# Designing a minibinder for a Sulfurovum HigA family antidote protein

The target was a HigA family addiction module antidote protein from Sulfurovum.

Target sequence: MNKIEPIHAGEILLEEFMQPFKISQNALAKSLNVSPRRINEIVNRKRAITADTALRLSNFFGNSAEFWMNLQNKYELEMARDKLSKGIDKEVKLYPALLDGIYTQQLNY

Starting binder sequence: MLSPRDIRFVELLAEAFEDQFRAARERGESPDSVLRFLEFLPENSSSPRAPYLQELIDRFEREQ

Backbone model:
Amino acid sequence: MNKIEPIHAGEILLEEFMQPFKISQNALAKSLNVSPRRINEIVNRKRAITADTALRLSNFFGNSAEFWMNLQNKYELEMARDKLSKGIDKEVKLYPALLDGIYTQQLNY
Amino acid sequence: MLSPRDIRFVELLAEAFEDQFRAARERGESPDSVLRFLEFLPENSSSPRAPYLQELIDRFEREQ
């Protein structure tokens, strides 16, 4: 698979919600009662869509806050998996009690 | 036609809207406002993703 960079939820906000409706960053910030810097940082992938922002976007655009939170969570997991994919299984082991059912026959070693 | 990024964009949107429609149905809420918003997007977008988003909207309307 050709690897592409994970897509930040702010890119979706910019390209599918702001640009088609011709909404500027300053106009959106005013409508959401947040600073223009918050909107600028979100659409430039420098700031996560938090629950506070997701609720404000939901009230303004009419979709759910979960719409925004799920997109952001998926981005964060994809970024983390890309960065840490080889390391986590070496650093964190499965909880030993979950191994009980597999393994009794090999305890004689 | 669609770039790998555009394909991923559409996949993310489809999944997010499917989740929203499912949640609204579980709560007994109408998805009509989301469908109207989605219908606006293809009409006002010059992006290569717009025809695919229209196909997604048509599918959701059939499933309502």

All structures and binding effects described here were computed, and none were measured.

## The N-terminal end of helix 1

The first mutant combined Pro4Val in binder helix 1 with Leu53Ile in helix 3. Pro4 had grazed target Ile4, and Leu53 had grazed target Glu16. The pair was predicted to be harmless but no improvement, so the parent sequence stayed. Val4 packed against target Ile4, while binder Gln20 lost a hydrogen bond to the target Ser64 backbone.

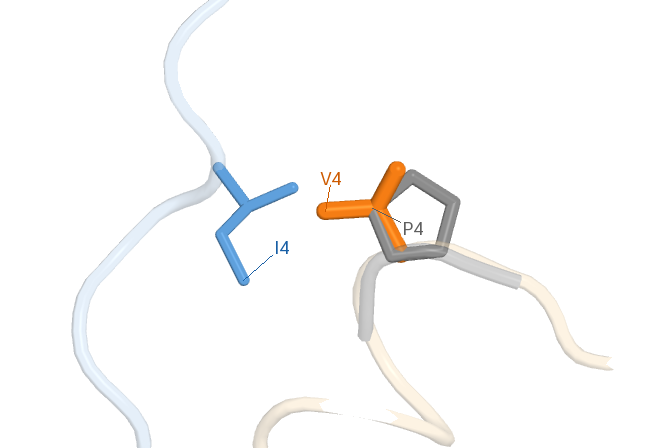
Pro4Val beside target Ile4, with the old side chain in gray, the new one in orange and target residues in blue. Only one of the repeated predictions is pictured each time, with dashes for its possible hydrogen bonds; the text goes by what most predictions agree on, which may be fewer bonds.

Arg5His replaced a residue salt-bridged to target Glu11 and Glu15, and Leu41Pro replaced a loop residue resting on target Pro20. Together they were predicted to be very harmful. The binder could not be placed reliably. Histidine is shorter and usually uncharged, and proline restricts the backbone, so either could have been responsible.

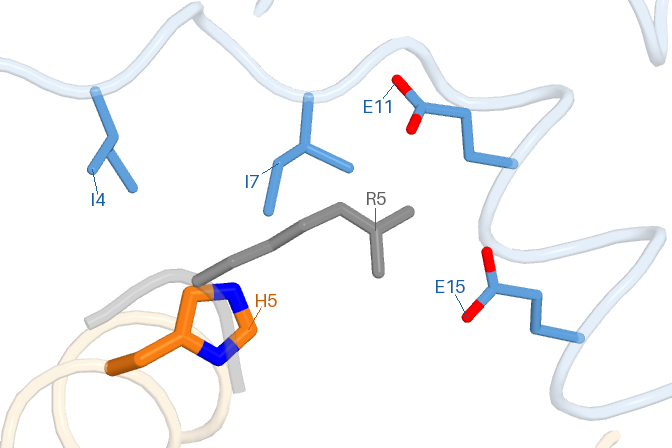
Arg5His, overlaid on the parent's pose, with target Ile4, Ile7, Glu11 and Glu15.

Pro4Ala came with Arg8Leu. Besides Pro4's light contact, this affected Arg8's packing on target Ile4 and Ile7 and its salt bridge to target Glu78. Predicted affinity was lower. Ala4 packed on Ile4 and Leu8 kept Ile7, but leucine cannot pair with Glu78, which probably mattered.

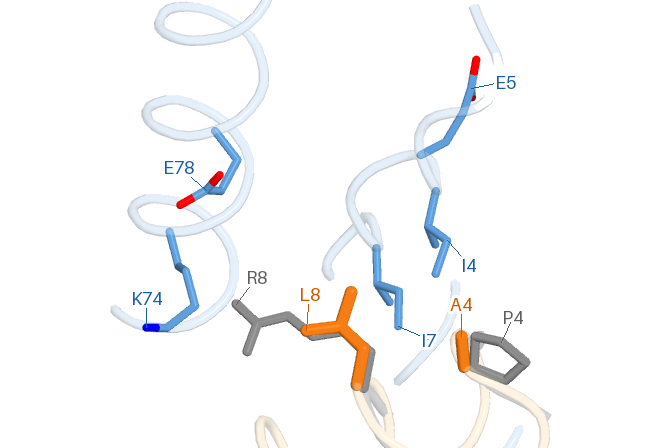
Arg8Leu and Pro4Ala near target Ile4, Ile7 and Glu78.

## Helix 2 and its neighbours

The next mutant carried Gln20Phe, Val34Ala and Asn44Gly. Gln20, in helix 1, had lain against target Asn63 and Ser64, hydrogen bonding to the latter's backbone. Val34 in helix 2 and Asn44 in the loop had only brushed target Gly62 and Pro20, respectively. The changes were predicted to destabilize the complex severely. No dependable pose emerged, though a bulky ring unable to hydrogen bond seemed a poor match for the polar Ser64 loop.

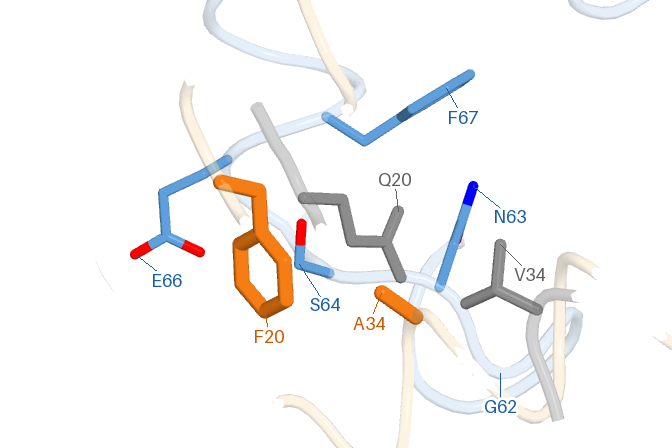
Gln20Phe and Val34Ala with target Gly62, Asn63, Ser64 and Phe67.

Phe37Asp and Leu41Tyr altered residues that had covered target Phe17 and Phe21, and target Pro20, respectively. This mutant was predicted to be harmful. Neither new residue held a steady contact, although binder Leu13 reached target Phe67 and binder Leu38 reached target Gly62 and Asn63. Aspartate was probably ill suited to the aromatic patch.

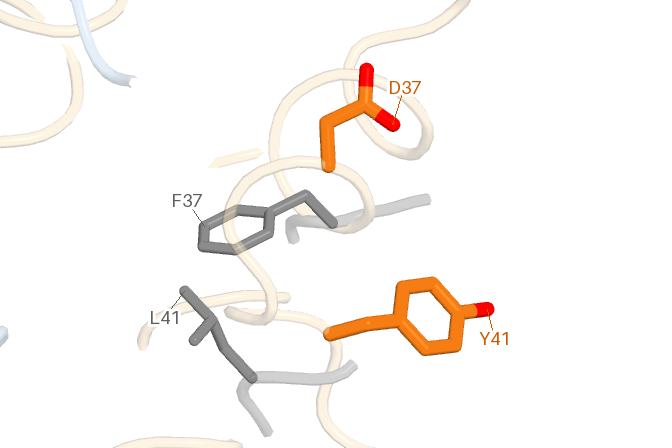
Phe37Asp and Leu41Tyr, with the parent binder overlaid on the mutant's pose.

## Around target Glu15 and Glu16

Arg49Ala removed a helix 3 side chain that had formed salt bridges with target Glu15 and Glu16. Predicted affinity was essentially unchanged, and the parent sequence was retained. Ala49 hardly reached Glu16. Binder Arg5 traded target Glu15 for packing on target Ile4 and hydrogen bonds to the target backbone at Glu5 and Pro6. Arg49's bridges thus looked dispensable here, perhaps because water competes for exposed charges.

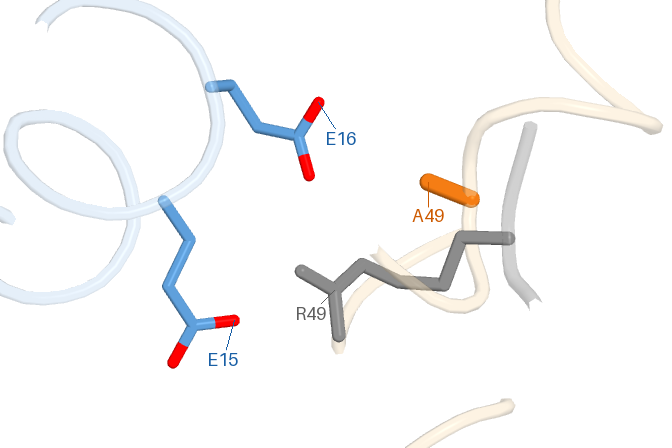
Arg49Ala beside target Glu15 and Glu16.

Phe9Met and Glu15Asp both lay in helix 1. Phe9 had spanned target Ile7, Glu11, Ile12, Glu15 and Glu16, while binder Glu15 had paired with target Lys74. The changes were predicted to be harmless, without earning a place in the parent sequence. Met9 still covered target Ile7, Ile12 and Glu15, and Asp15 kept the salt bridge, apparently preserving the essential chemistry.

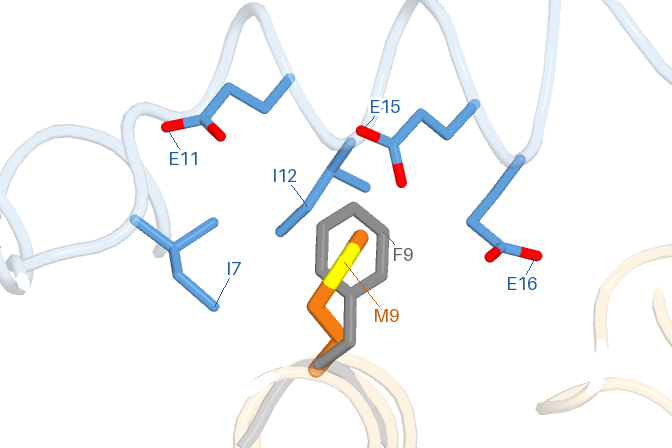
Phe9Met among target Ile7, Glu11, Ile12, Glu15 and Glu16.

Gln20Glu, Ala23Phe and Leu41Arg were made together. Gln20 had met the target's Ser64 loop and Leu41 the target's Pro20, whereas Ala23 had no consistent partner. The combination was predicted to stabilize the complex and became the parent sequence. Glu20 hydrogen bonded to both the backbone and side chain of target Ser64. Arg41 packed on target Pro20 and Phe21 and engaged target Glu16 through a salt bridge and a backbone hydrogen bond. Phe23 made no steady contact. The added polar interactions plausibly helped, but no change was tested alone.

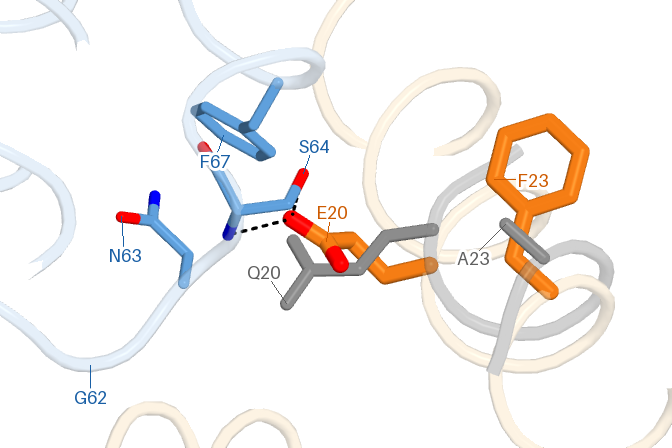
Gln20Glu and Ala23Phe near target Asn63, Ser64 and Phe67.

Arg5Phe and Leu12Arg followed, replacing Arg5's bridges to target Glu11 and Glu15 and Leu12's packing on target Ile7 and Ile12. Predicted affinity fell sharply. Phe5 lay on target Ile7 and Glu11 without a charge to offer. Arg12 paired with target Glu78 but also sat close to positively charged target Lys74, so repulsion may have compounded the lost bridges.

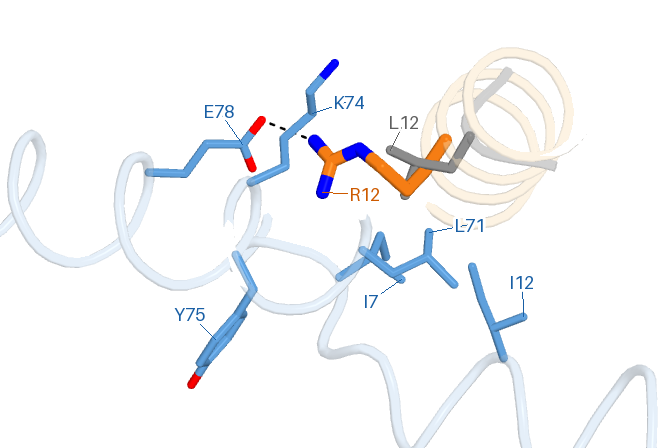
Leu12Arg among target Ile7, Ile12, Leu71, Lys74 and Glu78.

## Helix 3 and the preceding loop

Leu53Ile was tried again, now alone, at a position that had only skimmed target Glu16. It was predicted to be very helpful and was carried forward. Ile53 made the same faint contact, while binder Arg5 left target Glu15 for target Ile4 and the Glu5–Pro6 backbone. That shift had also accompanied Arg49Ala without benefit, so the contacts did not explain the gain. Its earlier neutral showing, with Pro4Val on a different parent, suggested a dependence on context.

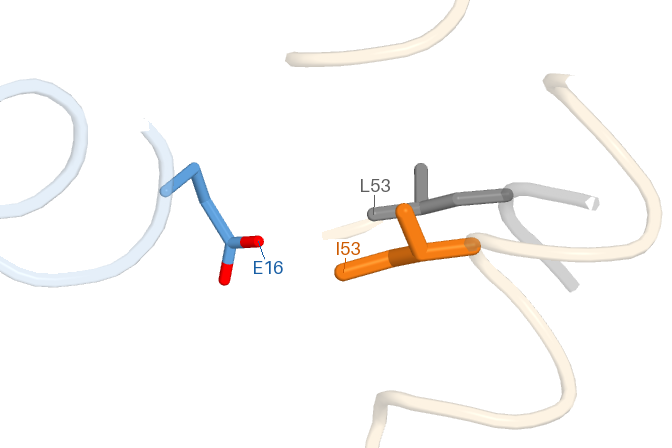
Leu53Ile beside target Glu16.

Another mutant combined Pro42Glu, Arg49Val and Ile53Val. Pro42 had packed on target Pro20 and Phe21, Arg49 had bridged target Glu15 and Glu16, and Ile53 had lightly touched Glu16. The set was predicted to destabilize the complex greatly. Glu42 and Val53 had no lasting target contact, Val49 scarcely met Glu16, and binder Arg41 lost its backbone hydrogen bond. Since Arg49Ala had been tolerated, losing Pro42 or Ile53 seemed the likelier cause.

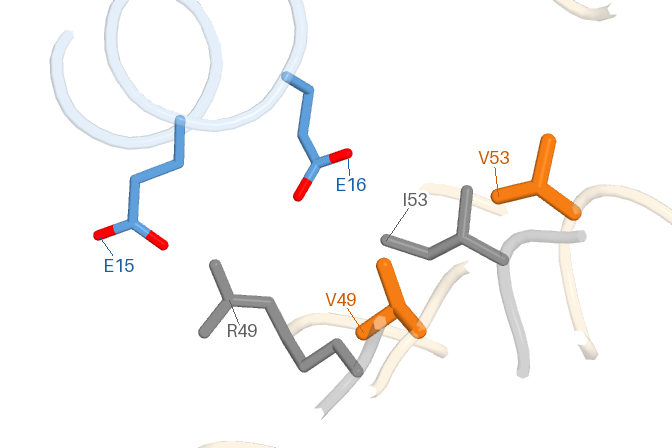
Arg49Val and Ile53Val near target Glu15 and Glu16.

Arg8Lys was paired with the loop change Ser45Leu. Arg8 had packed on target Ile7 and bridged target Glu78, while Ser45 had no regular partner. Predicted affinity was higher, and both changes entered the parent sequence. Lys8 kept those interactions and added target Ile4, and binder Leu12 gained target Leu71. Lysine's carbon chain and charged tip appeared to suit the site, though Leu45, still without steady contact, could have helped indirectly.

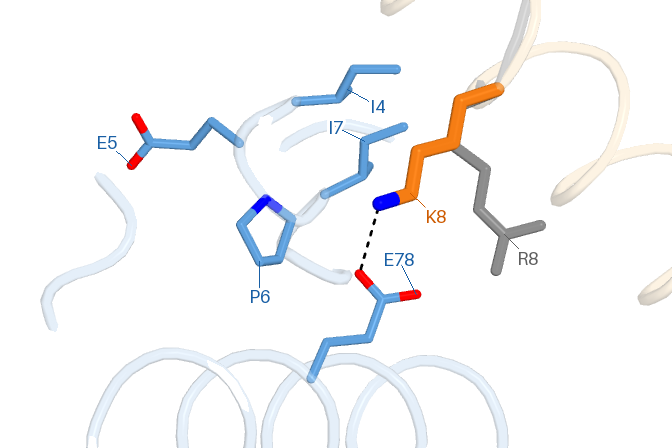
Arg8Lys with target Ile4, Ile7 and Glu78.

## The inward faces of helices 1 and 2

Leu12Val shortened a side chain nestled against target Ile7, Ile12 and Leu71, and Pro48Met replaced a loop residue with no stable target contact. The mutant was predicted to be highly harmful. Val12 touched target Ile7 and Lys74 but lost Ile12 and Leu71, while binder Arg41 and Asn44 lost hydrogen bonds. Valine may have underfilled the site, or removing proline may have loosened the loop.

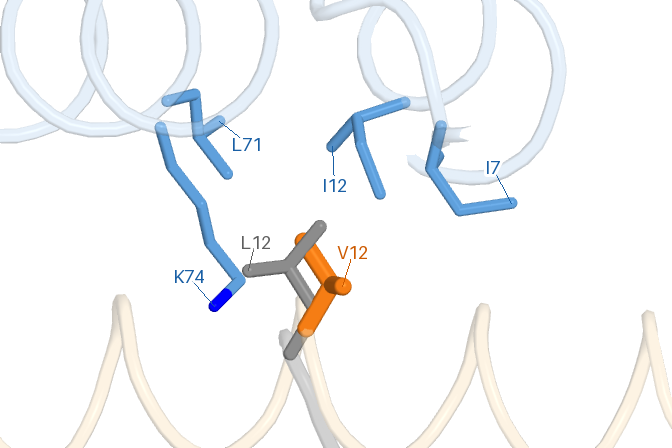
Leu12Val among target Ile7, Ile12, Leu71 and Lys74.

Leu13His changed only a helix 1 residue that had packed on target Glu16. Predicted affinity was much lower. The binder had no trustworthy placement, suggesting that a polar ring fitted badly within this largely nonpolar face.

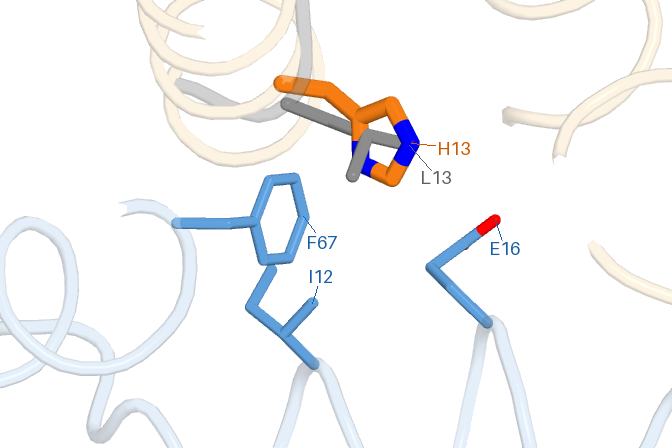
Leu13His near target Ile12, Glu16 and Phe67.

Glu20Leu, Phe37Leu and Phe40Ile came together. Glu20 had hydrogen bonded to target Ser64, Phe37 had packed on target Phe17, Phe21 and Phe61, and Phe40 had grazed Phe21. A large destabilization of the complex was predicted. Leu20 could not make those hydrogen bonds, Leu37 lost target Phe17, and Ile40 remained peripheral. Both the polar and the aromatic losses probably contributed.

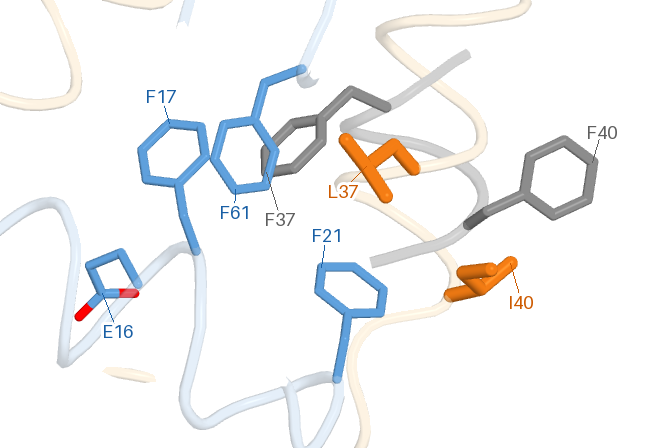
Phe37Leu and Phe40Ile near target Phe17, Phe21 and Phe61.

Val34Ala returned, this time with Ser47Pro. Val34 now packed on target Asn63, and Ser47, in the loop, had no steady partner. The pair was predicted to be very harmful. Ala34 only brushed target Gly62 and Asn63, and binder Arg5 gave up the target's N-terminal backbone for target Glu15. Reduced packing or a proline-strained loop could have been the cause.

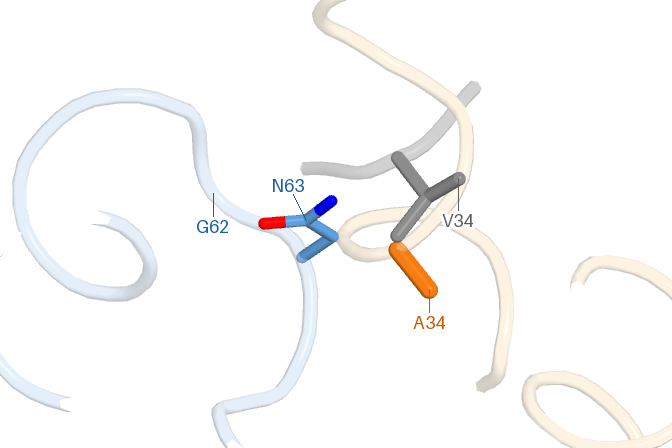
Val34Ala beside target Gly62 and Asn63.

## What the target wants from a binder

The best design carried Arg8Lys, Gln20Glu, Ala23Phe, Leu41Arg, Ser45Leu and Leu53Ile. Its predicted affinity was far higher than the starting binder's, and its interface was modelled with confidence.

Final binder sequence: MLSPRDIKFVELLAEAFEDEFRFARERGESPDSVLRFLEFRPENLSSPRAPYIQELIDRFEREQ

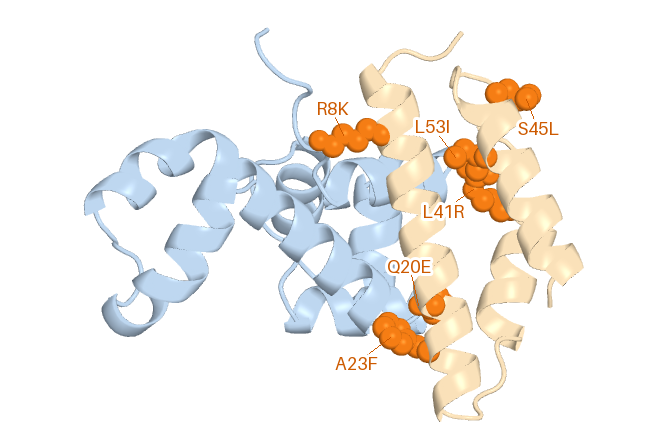
The final complex, with the target in pale blue, the binder in pale orange and side chains that differ from the start as orange spheres.

The predictions favored a nonpolar centre: phenylalanine or methionine at binder position 9 and leucine at 12 against target Ile7 and Ile12, leucine at 13, and Ala16 and Phe17 against target Phe67. Binder Phe37 covered the target's aromatic patch, with Pro42 on target Pro20 and Phe21 and Val34 on target Asn63.

Around this centre, they favored matched polar groups: binder Arg5 near target Glu11, Lys8 at target Glu78, an acid at 15 facing target Lys74, Glu20 at target Ser64 and Arg41 at target Glu16. Ile53 mattered despite minimal contact, whereas Arg49 could be spared in the starting binder.

The predictions argued against histidine at 13. More tentatively, because these changes came in combinations, they disfavored removing the positive charge at 5 or 8, placing charges at 12, 37 or 42, using nonpolar residues at 20, shrinking 12, 34 or 37, and adding prolines to the loop.